Designing an antibody against an Entotheonella PqqD family protein

An alanine with little to offer beyond a methyl group and its backbone sits at the center of this site, and both chains of the starting antibody Fv reach it. It belongs to a largely helical, glutamate-rich patch on a PqqD family protein from Entotheonella. The structures and outcomes here are all computer predictions, with nothing measured at the bench.

Target sequence: MKNETFILQPESRLCRSDRILTQQADDTMILLSIHSGQYYELNEVGHCVWELCDGTKRVDEMIAMVCATYEAPAEVIRADVMTLLQDLIEEKLLFLAEVP

Starting Fv: VH: DVQLQESGPSLVKPSQTLSLTCSVTGDSISDGVWSWIRKFPGNRLEYMGYVFRADTTAYNPSLKSRISITRDTSKNQYYLDLNSVTTEDTATYYCANFSRGYWGQGTLVTVSA VL: DIVLTQSPATLSVTPGNSVSLSCRASQSVSSALHWYQQKSHESPRLLIKAATTRMSGIPSRFSGSGSGTDFTLSINSVETEDFGMYFCQQLFSPNFTFGGGTKLEIK

Predicted complex (target, then binder):
Amino acid sequence: MKNETFILQPESRLCRSDRILTQQADDTMILLSIHSGQYYELNEVGHCVWELCDGTKRVDEMIAMVCATYEAPAEVIRADVMTLLQDLIEEKLLFLAEVP
Amino acid sequence: DVQLQESGPSLVKPSQTLSLTCSVTGDSISDGVWSWIRKFPGNRLEYMGYVFRADTTAYNPSLKSRISITRDTSKNQYYLDLNSVTTEDTATYYCANFSRGYWGQGTLVTVSA
Amino acid sequence: DIVLTQSPATLSVTPGNSVSLSCRASQSVSSALHWYQQKSHESPRLLIKAATTRMSGIPSRFSGSGSGTDFTLSINSVETEDFGMYFCQQLFSPNFTFGGGTKLEIK
Repeated sequence: MKNETFILQPESRLCRSDRILTQQADDTMILLSIHSGQYYELNEVGHCVWELCDGTKRVDEMIAMVCATYEAPAEVIRADVMTLLQDLIEEKLLFLAEVP
Repeated sequence: DVQLQESGPSLVKPSQTLSLTCSVTGDSISDGVWSWIRKFPGNRLEYMGYVFRADTTAYNPSLKSRISITRDTSKNQYYLDLNSVTTEDTATYYCANFSRGYWGQGTLVTVSA
Repeated sequence: DIVLTQSPATLSVTPGNSVSLSCRASQSVSSALHWYQQKSHESPRLLIKAATTRMSGIPSRFSGSGSGTDFTLSINSVETEDFGMYFCQQLFSPNFTFGGGTKLEIK
């Protein structure tokens, strides 16, 4: 799994793992993996992206939402969101959803 | 510094296609989310849809069979086409980029026989 | 679609008093909510983006709070220029829906 090349496509949809505990701390969401016991911190934008990963939204739709909500260059947003999503997939906090 | 300007007909007959242009100056439309919104008599705002990079789009489900939003980055313009209009499509139409608060001044389109 | 319910529909206030406008979402929209002011014959003016971030040039008497499903726009010491329509908009789901609006009028 970790040794496979993974390329996240614009049409991909992502689901959150159900083996995660979450806690809000000020401006930060903390994710705790029940399986690994590790903590992950998300800022406000990361928290919003995490909540978007409900299996129903394409990656390109999530990027458009962030671009519509926050003022930053869209290519910077796209790169940051893609990096976040790939990191969360690698940590097994997100999984690819099946196309309905 | 940045200006959005809607242009197109102010009167359209039922069953025709409503076509509008948003001309953008002071910023490039190749980046960002570029939307169409309409305001009905009685102050109800309805989101219609957007065009985004790589020409990806999302549309209001109630309009999905009739709406097309496209762009021409070489002219720095994006477009609304709404097919098969009825008098219920009478509204003020706006183009907008929400993250920076950019809105056009709006153009009233009346659908009347 | 995510439905935004704004209350009250009309709010009458004497200038100098403070008010709160409510926007409730039918499901969580996280912090992806904008507040607009629209005066007669004008385009909407973005006041607050992402639930709490006041836009440049907006007076400090405007503030936004909330996340998830319950959001509030507060106006401390309303001034005569503040009368008009106020709308919320969610940007969490691609059909970026608007609330029905609250009319702020002089008492």

HC and LC mark the antibody's heavy and light chains, each numbered sequentially, and residues without those labels are the target's. The alanine is A68. At the start, HC residues cover I63, A64, C67 and A68, while the LC extends over A68, T69 and Y70 to C48, E51 and L52. Salt bridges join HC R53 to E75, and both HC R100 and LC K49 to E71. Each variant is compared with the incumbent, the best design so far.

1. LC L91->Y is likely, relative to the incumbent, highly detrimental to binding. The CDR-L3 leucine rests against A68, and with tyrosine the complex has no reliable predicted arrangement. A long, rigid ring may be too much for a spot so close to the helix.

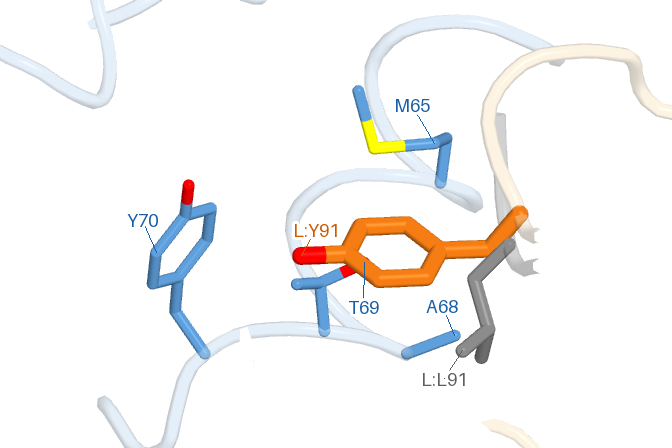
LC L91->Y laid onto the incumbent's pose near target M65, A68, T69 and Y70, with the old side chain gray, the new one orange and target residues blue. These views use one predicted model apiece and draw its polar contacts as dashes; the text goes by what most predictions agree on, which may be fewer bonds.

2. HC S99->P is predicted to be binding-neutral. This CDR-H3 serine hydrogen-bonds to the backbone of C67 and makes a backbone-to-backbone bond with A68. Proline, with no hydroxyl or amide hydrogen, gives up those bonds but lies along A68, T69, Y70 and E71. Other contacts shuffle, with HC T56 reaching D60 and LC F96 leaving A68. The broader fit plausibly offsets the lost bonds, and serine stays.

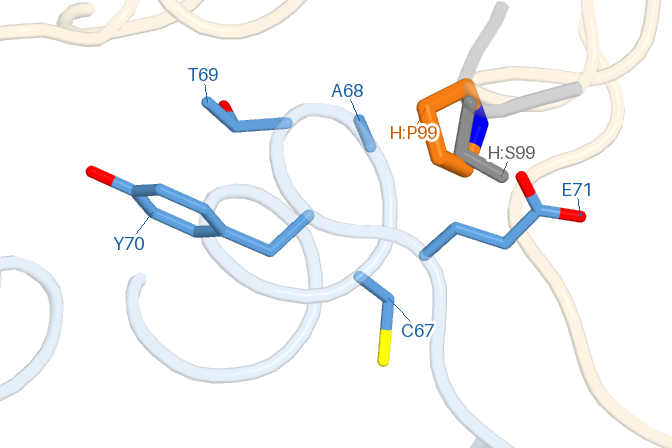
HC S99->P beside target C67, A68, T69, Y70 and E71.

3. HC S99->K appears, in the prediction, to compromise binding severely. No dependable pose replaces the serine's close hold on C67 and A68. Since proline manages without the hydrogen bonds, the likelier problem is fitting a long, charged side chain against the end of the helix.

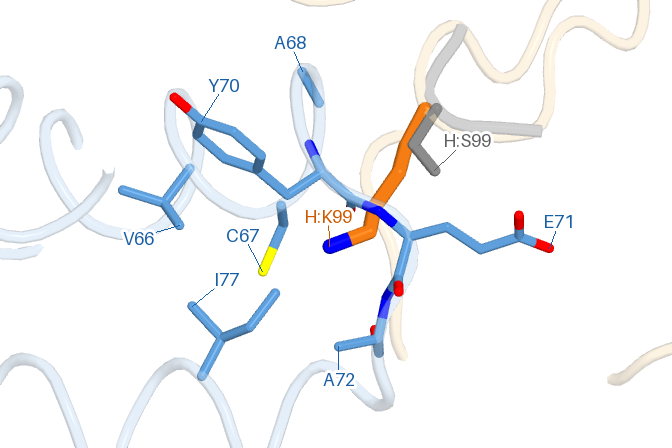
HC S99->K laid onto the incumbent's pose near target C67, A68, Y70 and E71.

4. LC F92->I is likely neutral for binding. In CDR-L3, the phenylalanine spans E51, L52 and K57. Isoleucine keeps L52 and trades the others for C48, while the HC picks up contacts with R58, D60 and R78. An aromatic ring is apparently not essential in this setting, but the incumbent keeps it.

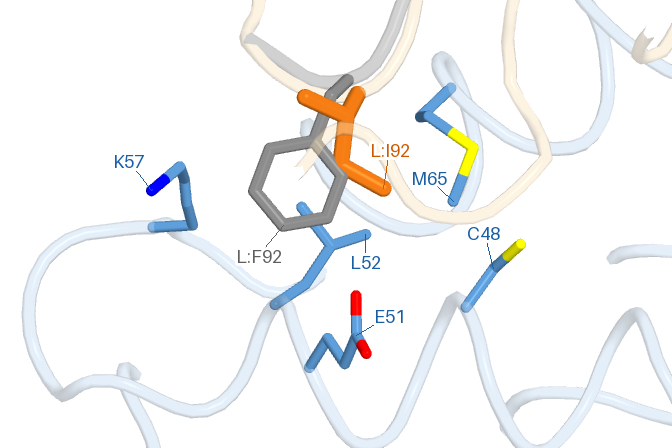
LC F92->I among target C48, E51, L52 and K57.

5. HC Y50->L is a large predicted loss for binding. The tyrosine, in CDR-H2, lies against A64, and the leucine variant yields no trustworthy pose. Leucine is hydrophobic too, so the ring's reach or flat shape may be what counts, perhaps also as support for neighboring loops.

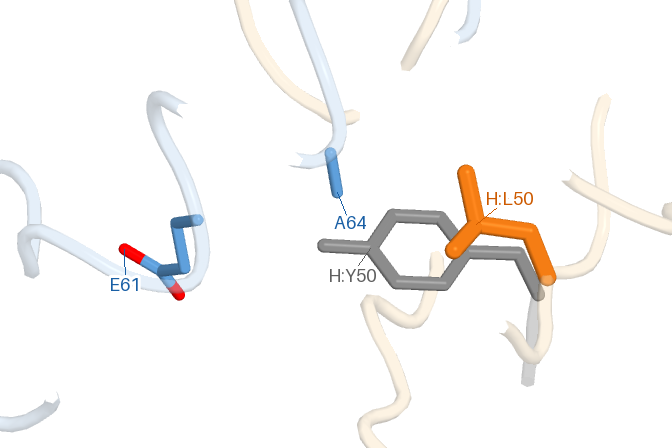
HC Y50->L near target E61 and A64.

6. LC P94->T appears to boost modelled binding greatly. The CDR-L3 proline has no consistent contact with the target, whereas threonine meets E61 and M65. LC H34 also gains a hydrogen bond to the backbone of A68. Threonine's methyl and hydroxyl suit a spot between a methionine and a glutamate, and removing proline may let the loop settle closer. This variant becomes the incumbent.

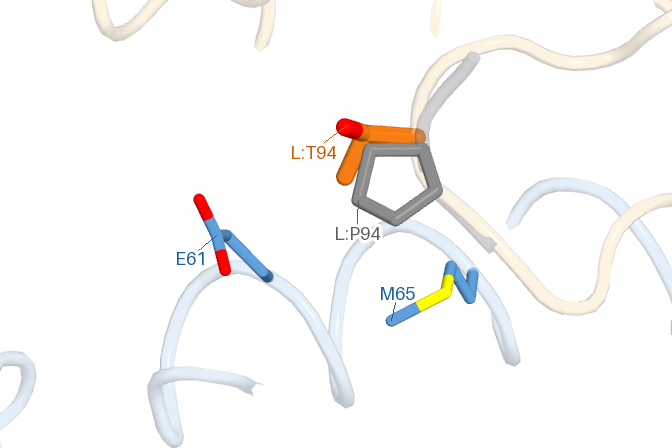
LC P94->T next to target E61 and M65.

7. HC F98->Y is likely to be very detrimental to binding. The CDR-H3 phenylalanine only grazes A68, yet adding a hydroxyl leaves the model unable to place the antibody with confidence. So slight a contact does not explain the result. The ring may sit in a tight, nonpolar space within the antibody.

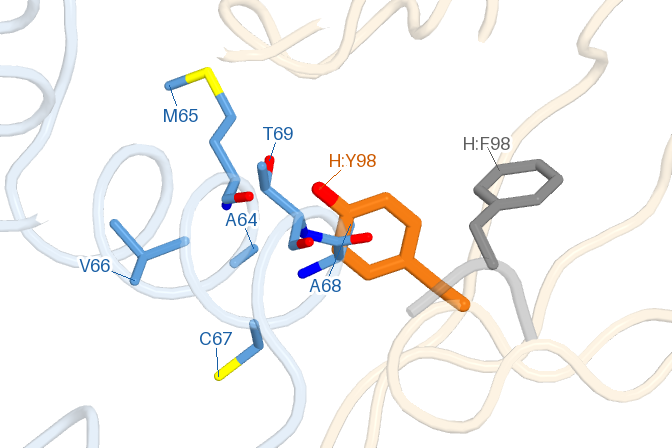
HC F98->Y laid onto the incumbent's pose near target A64, M65, C67 and A68.

8. LC F96->S is a major loss for predicted binding. In the incumbent, this CDR-L3 ring covers M65 and A68, and with serine no reliable pose emerges. A small polar side chain probably leaves a hollow over the hydrophobic middle of the site.

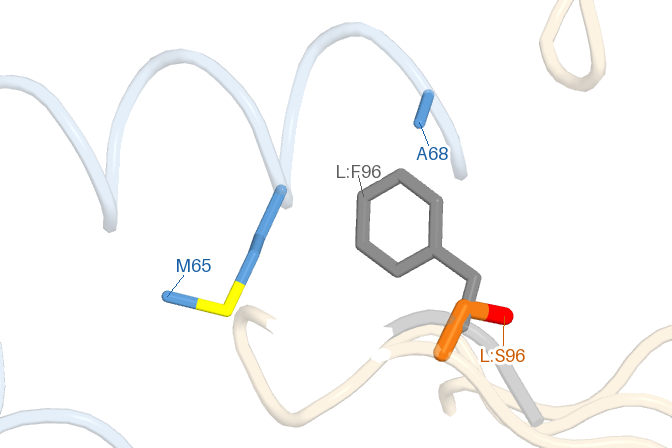
LC F96->S laid onto the incumbent's pose beside target M65 and A68.

9. LC F92->L appears to compromise computed binding. Phenylalanine here touches E51 and L52, while leucine touches C48 and E51, and the pose shifts. HC Y50 gains E61 and M65, but HC D31 loses A74 and HC V33 loses A64. Isoleucine, tolerated in the starting design, kept hold of L52, so losing that contact may be part of the cost.

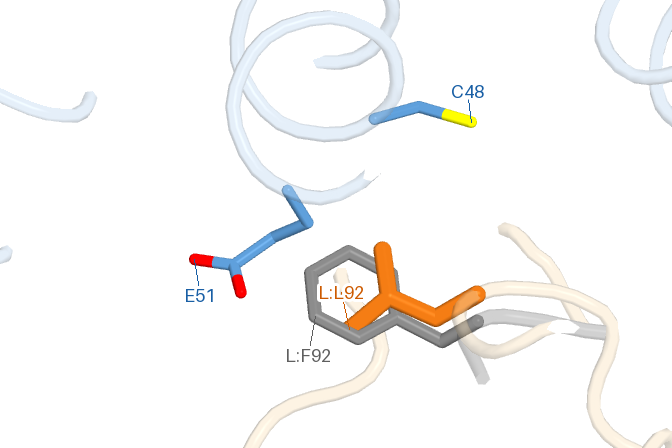
LC F92->L near target C48 and E51, with the old binder laid onto the new pose.

10. HC S99->R is likely, relative to the incumbent, strongly detrimental to binding. The serine's bonds to the C67 and A68 backbone give way to an uncertain pose, as they do with lysine. Even with acidic E71 nearby, the position seems to accept compact residues and reject long, positive ones.

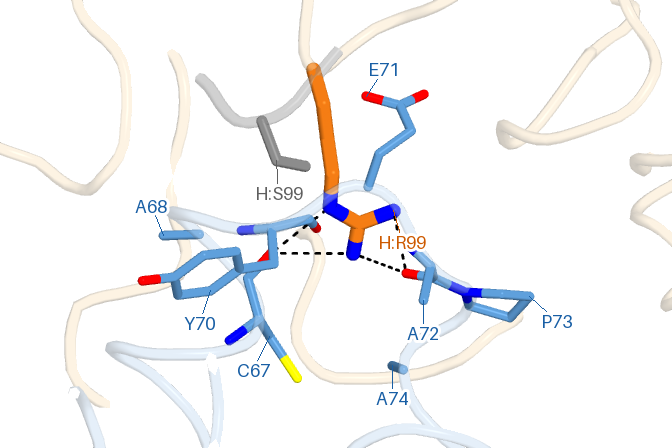
HC S99->R near target C67, A68, Y70 and E71.

11. LC S31->K is a predicted gain for binding. The CDR-L1 serine already touches E44, and lysine keeps that contact while adding a salt bridge. LC S30 lets go of C48, but the charge pair seems to outweigh this. At the rim of the site, a lysine presumably has room to reach its partner. The edit joins LC P94->T in the incumbent.

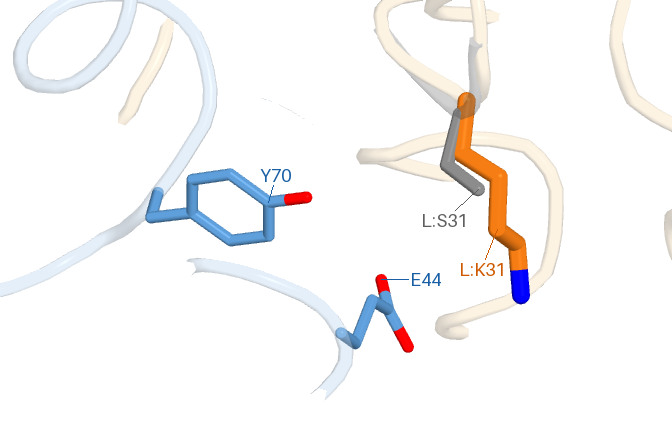
LC S31->K with target E44 and Y70.

12. HC F52->W appears to weaken binding in the model. The CDR-H2 phenylalanine lies across I63, A64 and C67. Tryptophan holds I63 and A64 but misses C67, which HC V33 loses as well. The larger ring may prop this part of the HC away from the helix.

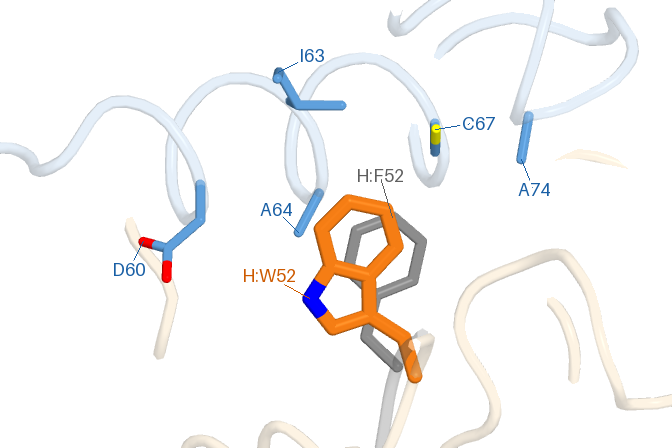
HC F52->W against target I63, A64 and C67.

13. LC F92->Y is likely detrimental to binding. Tyrosine retains the phenylalanine's contacts with E51, L52 and K57 and adds a hydrogen bond to the E51 backbone. However, the salt bridge between LC K31 and E44 disappears. Accommodating the hydroxyl may cost a better interaction than it supplies, so keeping L52 is not enough by itself.

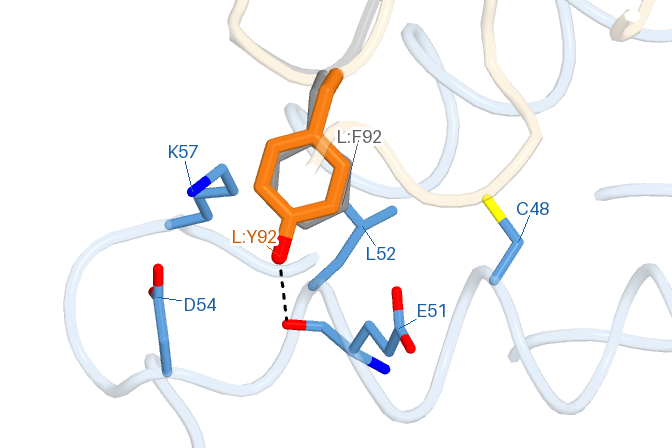
LC F92->Y among target E51, L52 and K57.

14. LC S93->Q is a computed loss for binding. The CDR-L3 serine brushes M65, and glutamine instead brushes K57. Next door, LC T94 loses E61. The longer side chain seems to gain little while disturbing a useful neighbor.

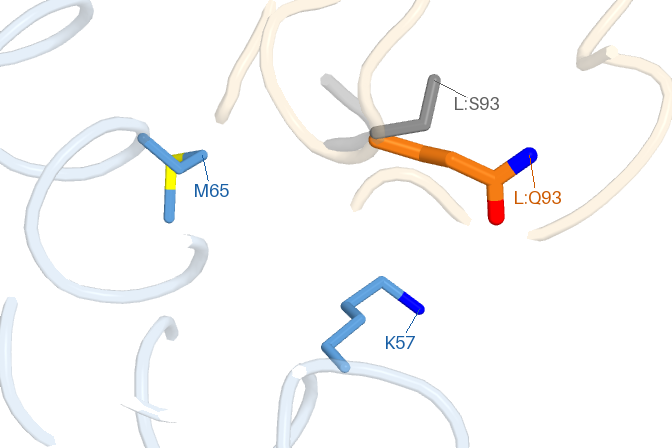
LC S93->Q near target K57 and M65.

15. LC A32->M appears to boost predicted binding. The CDR-L1 alanine scarcely reaches T69, but methionine nestles among C48, L52, M65, V66 and T69. LC S30 regains C48, and HC S99 adds T69. A flexible, nonpolar side chain probably fills a mostly hydrophobic groove between the helices that alanine leaves empty. The edit is kept.

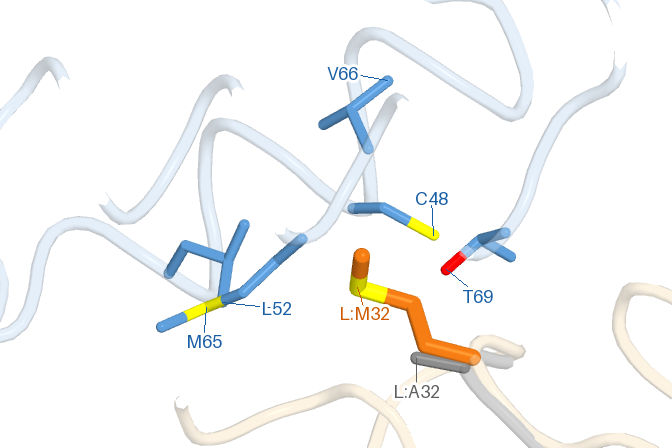
LC A32->M among target C48, L52, M65, V66 and T69.

The best design is therefore LC P94->T + LC S31->K + LC A32->M, with the HC unchanged. Its interface is modelled with confidence, and it is predicted to bind far better than the starting Fv.

Final Fv: VH: DVQLQESGPSLVKPSQTLSLTCSVTGDSISDGVWSWIRKFPGNRLEYMGYVFRADTTAYNPSLKSRISITRDTSKNQYYLDLNSVTTEDTATYYCANFSRGYWGQGTLVTVSA VL: DIVLTQSPATLSVTPGNSVSLSCRASQSVSKMLHWYQQKSHESPRLLIKAATTRMSGIPSRFSGSGSGTDFTLSINSVETEDFGMYFCQQLFSTNFTFGGGTKLEIK

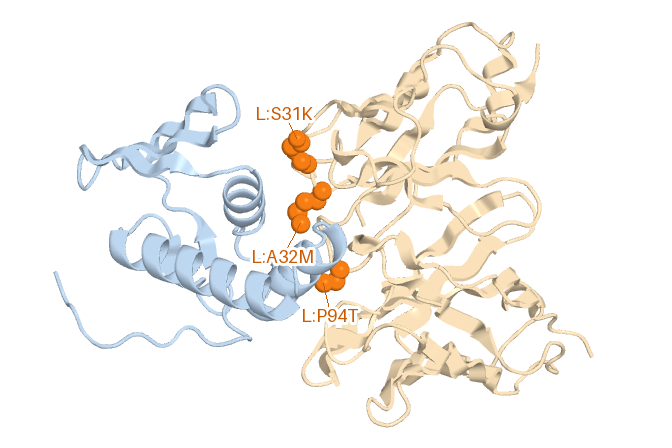
The whole final complex, with the target pale blue, the antibody pale orange and the side chains that differ from the start as orange spheres.

For this target, the predictions favor close, largely nonpolar cover of the helix from I63 to T69. That means keeping leucine at LC 91 and phenylalanine at LC 96 over A68, tyrosine at HC 50 and phenylalanine at HC 52 around A64, and phenylalanine at HC 98. HC 99 needs something compact, serine or proline, against the end of that helix.

They also favor methionine at LC 32 in the groove lined by C48, L52, M65 and V66, threonine at LC 94 beside E61, and a hydrophobic residue at LC 92 that reaches L52, with phenylalanine the best supported. Positive charge belongs at the acidic rim, where LC K31 pairs with E44, LC K49 with E71 and HC R53 with E75.

The things to avoid are long, charged residues at HC 99, extra bulk at LC 91, LC 93 or HC 52, an added hydroxyl on HC F98 or LC F92, leucine at LC 92, and smaller replacements for the rings of HC Y50 and LC F96.